Substitutions in a minibinder against an enolpyruvate transferase domain

Target, from an enolpyruvate transferase domain-containing protein of a Deltaproteobacteria bacterium: MIPRVIDEIPILAVVACFARGKTVIKDAAELRVKETDRIKAITMELRRMGAQIEEKRDGIIIEGTGELKGCQCQSYKDHRIAMALIIAGLAAEGKTKIVAPECIEISFPGFEDTLRKVVRD

Starting minibinder, 70 residues: MLLLRISVDDRTIRISAPVEVIRWLVRRLLSEGDARRLDRAIRSGSSRRALFRADYDLEGRRVRIRIVRQ

The site combines an exposed strand edge with a neighbouring helical surface. The binder's second strand forms backbone hydrogen bonds with target Val24 and Lys26, while its first helix lies against target Val5, Glu8, Ile11, Leu12 and Val15. The target's N-terminus and its Ala19 to Gly21 loop flank the site.

All structures here are predictions, and every effect on binding is computed from them rather than measured. Each step modifies the baseline, meaning the best design so far, and is compared with it.

1. Ala17Arg replaces a methyl group on the binder's second strand that rests against target Thr23. The result is a large predicted loss, and the starting design remains the baseline. The variant cannot be placed reliably on the target, so its contacts are unknown. A long, charged side chain probably does not fit where the paired strands run so close.

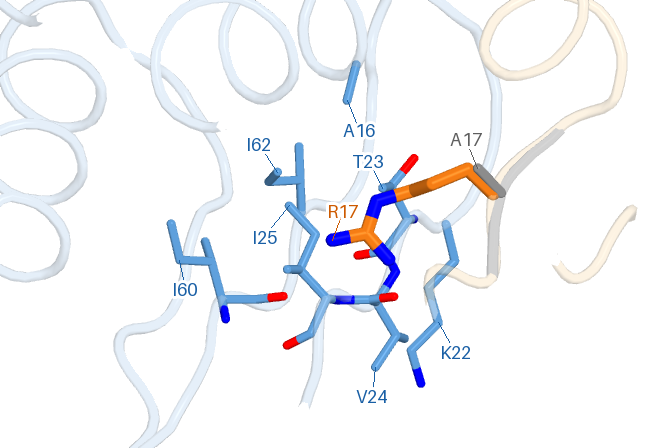
Ala17Arg, laid onto the earlier design's pose near target Lys22, Thr23 and Ile25, with the old side chain gray, the new one orange and target residues blue. Here and below, any dashes link polar atoms that lie close in one sampled model; the text goes by what most predictions agree on, which may be fewer bonds.

2. Pro18Gln/Val21Leu changes a binder loop proline that touches target Gly21 and a first-helix valine that only grazes target Leu12, Ala16, Ala19 and Thr23. Predicted binding is reduced, and the pair is dropped. Gln18 hydrogen-bonds to the backbone of target Arg20, and Leu21 presses against target Leu12, Val15, Ala16 and Thr23. The added bulk may crowd the interface, although this step cannot separate the two substitutions.

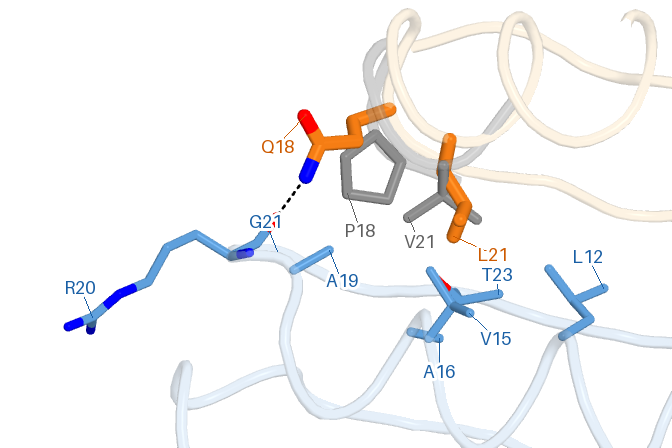
Pro18Gln/Val21Leu with target Leu12, Val15, Ala16, Arg20, Gly21 and Thr23.

3. Arg11Asn exchanges a second-strand arginine, salt-bridged to target Glu30, for a short neutral amide. Predicted binding is essentially unchanged, so the baseline keeps Arg11. Asn11 makes no consistent contact with the target. The salt bridge seems to contribute little, as is common for charge pairs that compete with water.

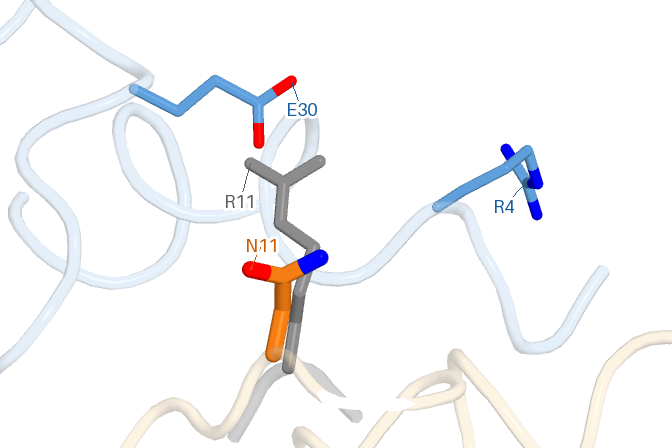
Arg11Asn with target Arg4 and Glu30.

4. Thr12Pro/Ser16Ile alters the binder's second strand, where Thr12 brushes target Asp27 and Ser16 pairs through its backbone with target Val24. This design is predicted to bind more tightly and becomes the baseline. Pro12 still only brushes Asp27, and Ile16 keeps the same backbone hydrogen bond, so the contacts do not explain the gain. Isoleucine favors strand geometry and proline restricts the backbone, so either might steady the binding edge, but neither can be credited alone.

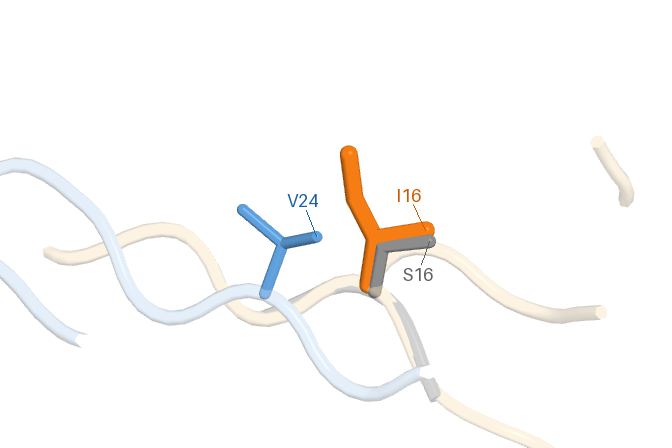
Ser16Ile beside target Val24.

5. Leu29Pro replaces the leucine at the end of the binder's first helix, which lies against target Val5. The substitution is predicted to weaken binding and is not kept. Pro29 touches target Ile2 instead, and binder Arg28 stops packing against target Glu8. Binder Arg14 gains a backbone hydrogen bond to target Asp27, while binder Arg61 approaches the like-charged target Arg4. Losing leucine's hydrophobic reach is a plausible cause, and proline may also distort the helix end.

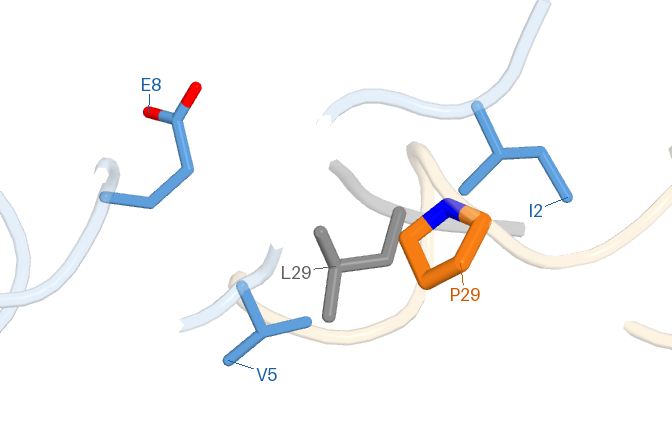
Leu29Pro with target Ile2, Val5 and Glu8.

6. Arg28Lys/Leu29Asn changes neighbours on that helix: Arg28 both leans on target Glu8 and forms a salt bridge with it, and Leu29 contacts target Val5. The outcome is a predicted loss, leaving the baseline as it is. Lys28 preserves the salt bridge without the packing, and Asn29 meets target Pro3 in place of Val5. As in step 5, losing the Val5 contact accompanies weaker predicted binding, though the lysine could share responsibility.

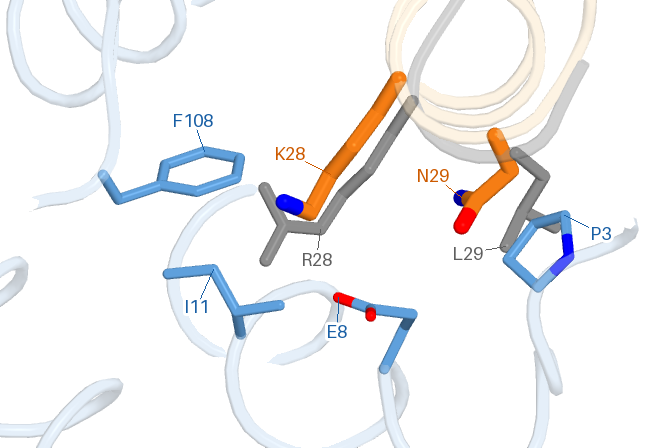
Arg28Lys/Leu29Asn, with the old binder laid onto the new pose, near target Pro3, Glu8, Ile11 and Phe108.

7. Ala17Tyr puts an aromatic ring where the binder's alanine meets target Thr23. Predicted binding is sharply reduced, and Ala17 stays. No trustworthy arrangement of the complex emerges. Since neutral tyrosine fares like arginine, size looks a likelier problem than charge.

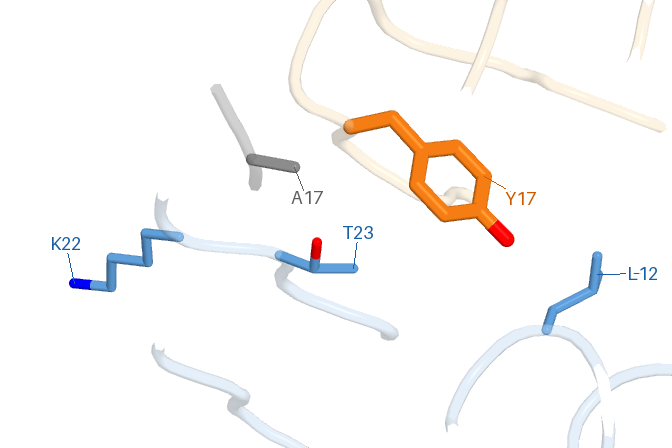
Ala17Tyr with target Leu12, Lys22 and Thr23.

8. Ala17Thr gives the same binder position, facing target Thr23, a small branched side chain with a hydroxyl. It brings a large predicted loss and is discarded. Thr17 touches Thr23 and hydrogen-bonds to it, while binder Ile13, Val21 and Leu25 gain contacts with target Ile9, Val15 and Leu12, respectively. These favorable-looking contacts do not account for the result. Together with arginine and tyrosine, threonine suggests that the position has little tolerance for anything larger than alanine.

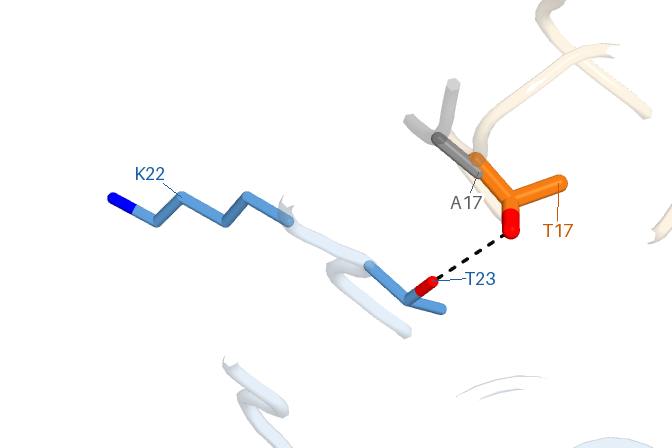
Ala17Thr with target Lys22 and Thr23.

9. Leu4Ile moves the branch point of a side chain on the binder's first strand that has no regular contact with the target. There is no appreciable change in predicted binding, and Leu4 is retained. Ile4 also stays clear of the target, so a similar hydrophobic residue presumably serves the fold about equally well.

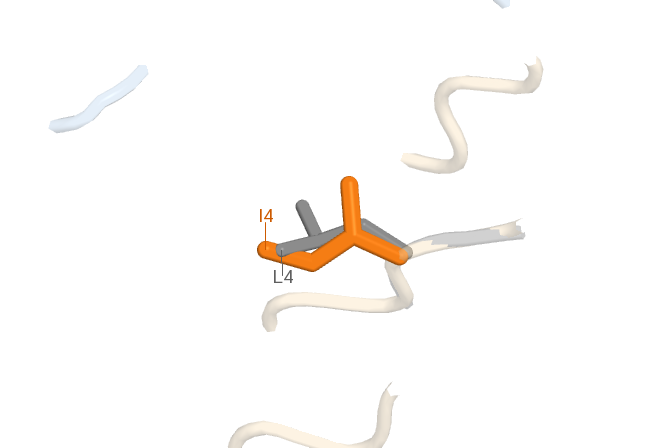
Leu4Ile, with no target residue close enough to be drawn.

10. Arg14Gln/Trp24Phe involves both the binder's strand and its helix. Arg14 pairs with the backbone of target Lys26, lies against that residue despite their like charges, and forms a salt bridge with target Asp27. Trp24 covers target Ile11, Leu12 and Val15. The variant is predicted to bind more weakly and is set aside. Gln14 keeps the backbone pairing and hydrogen-bonds to Asp27, while Phe24 reaches the same residues as tryptophan. Binder Val21 and Leu25 gain contact with target Leu12, and binder Arg28 loses its packing against target Glu8. The missing salt bridge, the smaller ring or both could be responsible.

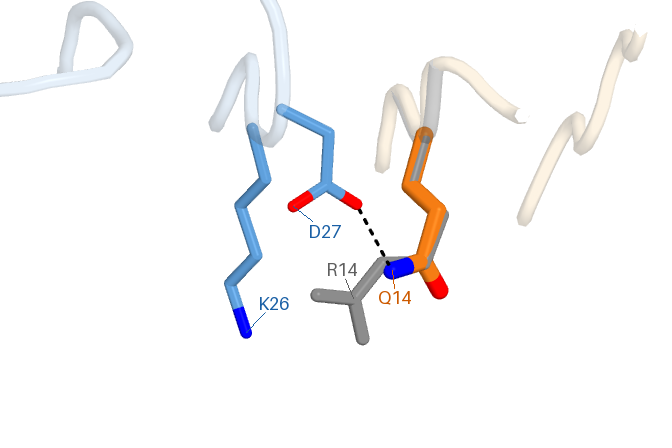
Arg14Gln with target Lys26 and Asp27.

11. Ile15Met swaps a branched second-strand residue, in contact with target Leu12, for a longer, unbranched one. Predicted binding is reduced, so Ile15 remains. Met15 reaches target Ile25 as well as Leu12. Binder Met1 and Val21 pick up target Lys22 and Leu12, respectively, and binder Arg14 gains a backbone hydrogen bond to target Asp27 while its charge moves away from target Lys26. Nothing here clearly explains the loss. Isoleucine's rigidity and preference for strands may matter more than extra reach.

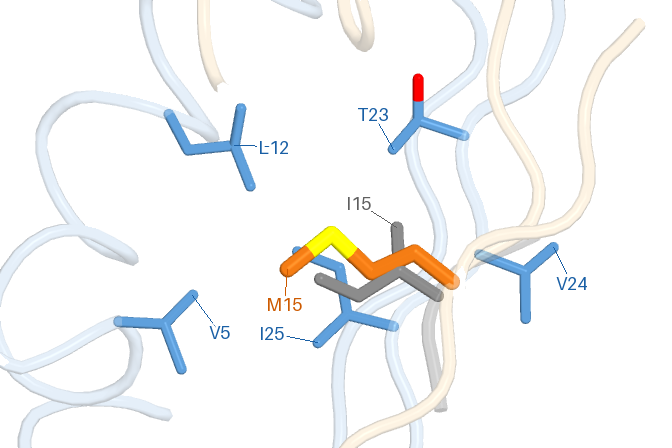
Ile15Met with target Val5, Leu12, Thr23, Val24 and Ile25.

12. Leu58Asp places a carboxylate on the binder's third strand, where leucine rests on target Pro3. Predicted binding is improved, and Asp58 joins Pro12 and Ile16 in the baseline. Asp58 lies against target Met1 and Ile2 and hydrogen-bonds to the Ile2 backbone. Binder Val63 also gains contact with Ile2, although binder Arg28 no longer packs against target Glu8. A smaller side chain may let the target's N-terminus settle against the binder's sheet, with the hydrogen bond a possible extra.

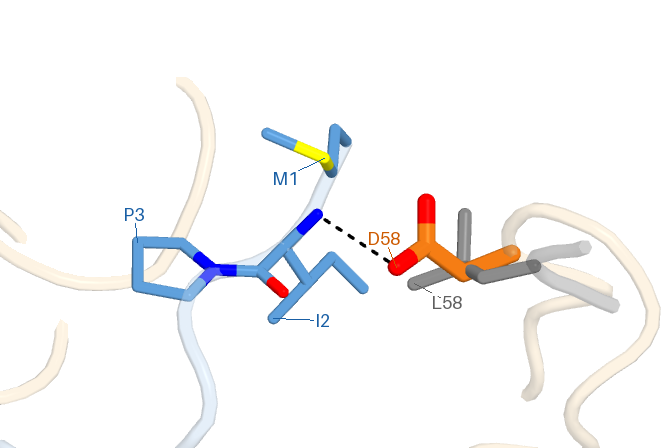
Leu58Asp with target Met1, Ile2 and Pro3.

13. Pro18Gln, now on its own, replaces the binder loop residue that touches target Gly21. Predicted binding holds about level, and the baseline keeps proline. Gln18 again hydrogen-bonds to the backbone of target Arg20, apparently an even trade for the proline contact. This points to Val21Leu as the likelier source of the loss in step 2, although the baseline has changed since then.

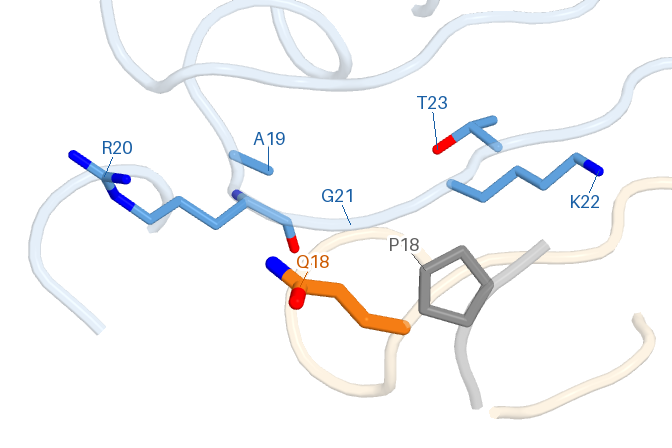
Pro18Gln beside target Ala19 through Thr23.

14. Ala17Gln/Glu59Trp enlarges the binder's strand alanine, next to target Thr23, and a loop glutamate that touches target Met1. The pair is predicted to weaken binding greatly and is not carried forward. The modelled complex is too uncertain to assign contacts to either residue. Gln17 is the natural suspect given the earlier substitutions there, but a contribution from Trp59 cannot be excluded.

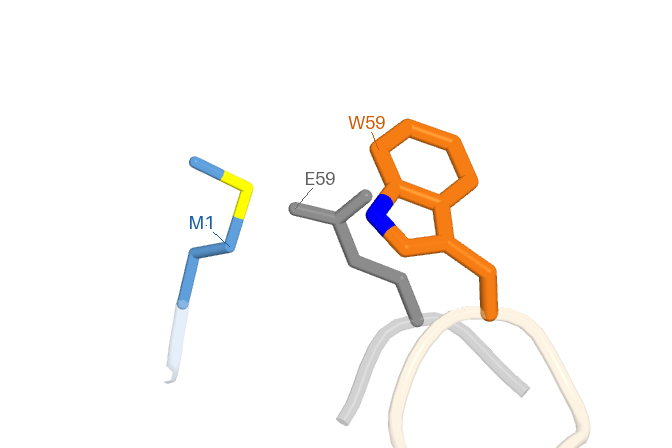
Glu59Trp, laid onto the earlier design's pose, beside target Met1.

15. Tyr56Gly removes a third-strand aromatic side chain that lies against target Ile2. A predicted loss follows, and Tyr56 stays. Gly56 hardly reaches Ile2, and binder Asp58 loses both its hydrogen bond and its contacts with target Met1 and Ile2. Binder Ile65 now touches Ile2. The ring probably helps seat the target's N-terminus, and glycine may also loosen the strand that carries Asp58.

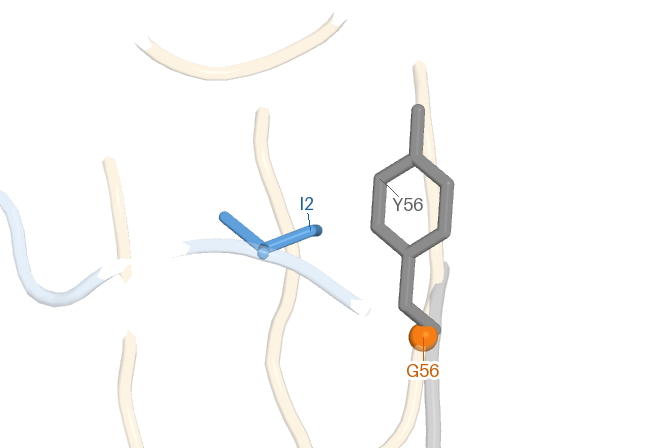
Tyr56Gly, with the old binder laid onto the new pose, beside target Ile2.

16. Glu59Val turns the acidic binder loop residue touching target Met1 into a short hydrophobic one. The variant is predicted to bind about as well as the baseline, which retains Glu59. Val59 has no persistent target contact, suggesting that contact with Met1 from this position is dispensable.

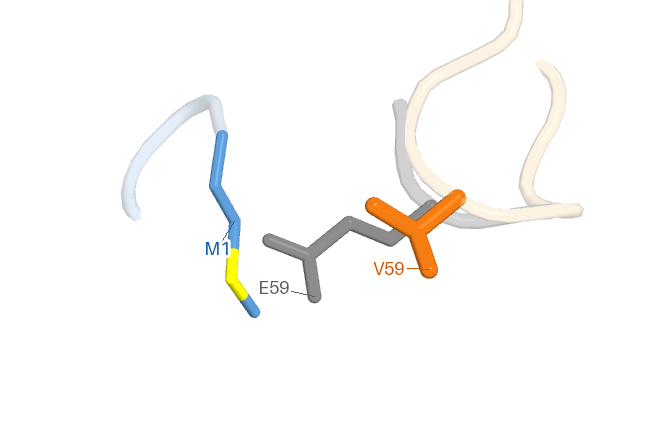
Glu59Val beside target Met1.

17. Arg28Leu removes the charge from a binder helix residue that, in this baseline, forms a salt bridge with target Glu8 and touches target Ile11. Neither a clear gain nor a clear loss is predicted, and Arg28 is kept. Leu28 lies against Glu8, so nonpolar contact may stand in for the charge pair. This tolerance makes Leu29Asn the more probable cause of the loss in step 6, without proving it.

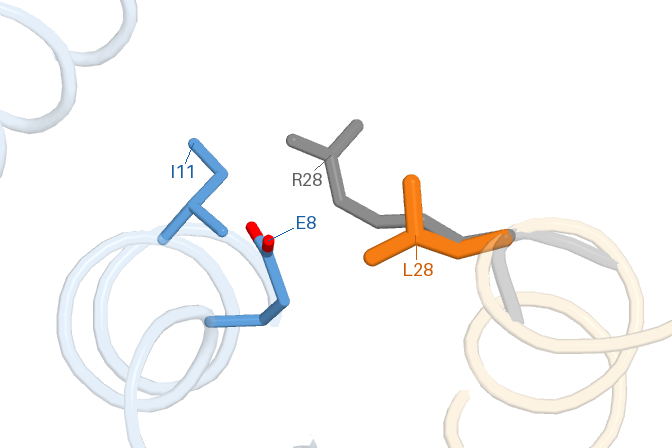
Arg28Leu with target Glu8 and Ile11.

18. Pro18Ile/Asp58Ala changes both flanks of the interface. Binder Pro18 touches target Gly21, while binder Asp58 contacts target Met1 and Ile2 and hydrogen-bonds to the Ile2 backbone. Predicted binding is about the same, and the baseline stands. Ile18 only skims target Ala19 through Lys22, and Ala58 keeps just the Met1 contact. Target Ile2 leaves binder Leu30, Tyr56 and Val63 for binder Val8, while binder Leu29 and Leu30 gain target Glu8 and Pro3, respectively. The N-terminus seems able to repack without the hydrogen bond. The gain in step 12 may therefore owe something to removing leucine's bulk, though the two substitutions here could also offset each other.

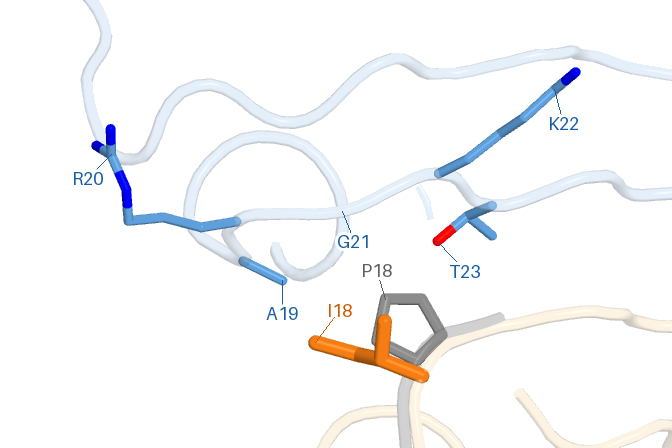
Pro18Ile beside target Ala19 through Thr23.

The best design overall is the baseline set in step 12. It carries Thr12Pro/Ser16Ile/Leu58Asp and shows a large predicted gain over the start, with a confidently modelled interface.

Final sequence: MLLLRISVDDRPIRIIAPVEVIRWLVRRLLSEGDARRLDRAIRSGSSRRALFRADYDDEGRRVRIRIVRQ

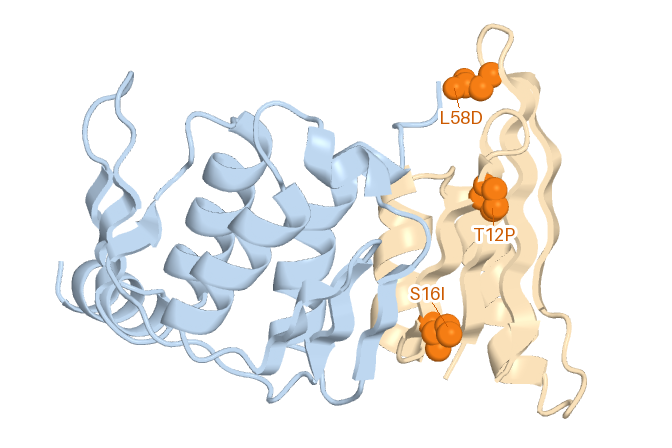
The whole final complex, with the target pale blue, the binder pale orange and the side chains of Thr12Pro/Ser16Ile/Leu58Asp as orange spheres.

Against this target, the predictions favor a binder strand that pairs with target Val24 and Lys26 through the backbone of positions 16 and 14. On that strand they prefer alanine at 17, facing target Thr23, and isoleucine over methionine at 15, facing target Leu12. Pro12 and Ile16 are favored as a pair.

On the binder's helix, they favor leucine at 29 against target Val5. Trp24 over target Ile11, Leu12 and Val15 is best kept together with Arg14 on the strand, and valine appears preferable to leucine at 21, though both conclusions rest on paired substitutions. Beside the target's N-terminus, they favor tyrosine at binder position 56 and aspartate, or perhaps another small residue, at 58. Binder positions 4, 11, 18, 28 and 59 each tolerate at least one replacement, and the salt bridges to target Glu8 and Glu30 each look dispensable.

Above all, the predictions disfavor enlarging binder Ala17. They also argue against proline at 29, probably asparagine there too, and glycine at 56. Extra contacts alone are a poor guide, since several variants that touch more of the target are predicted to bind more weakly.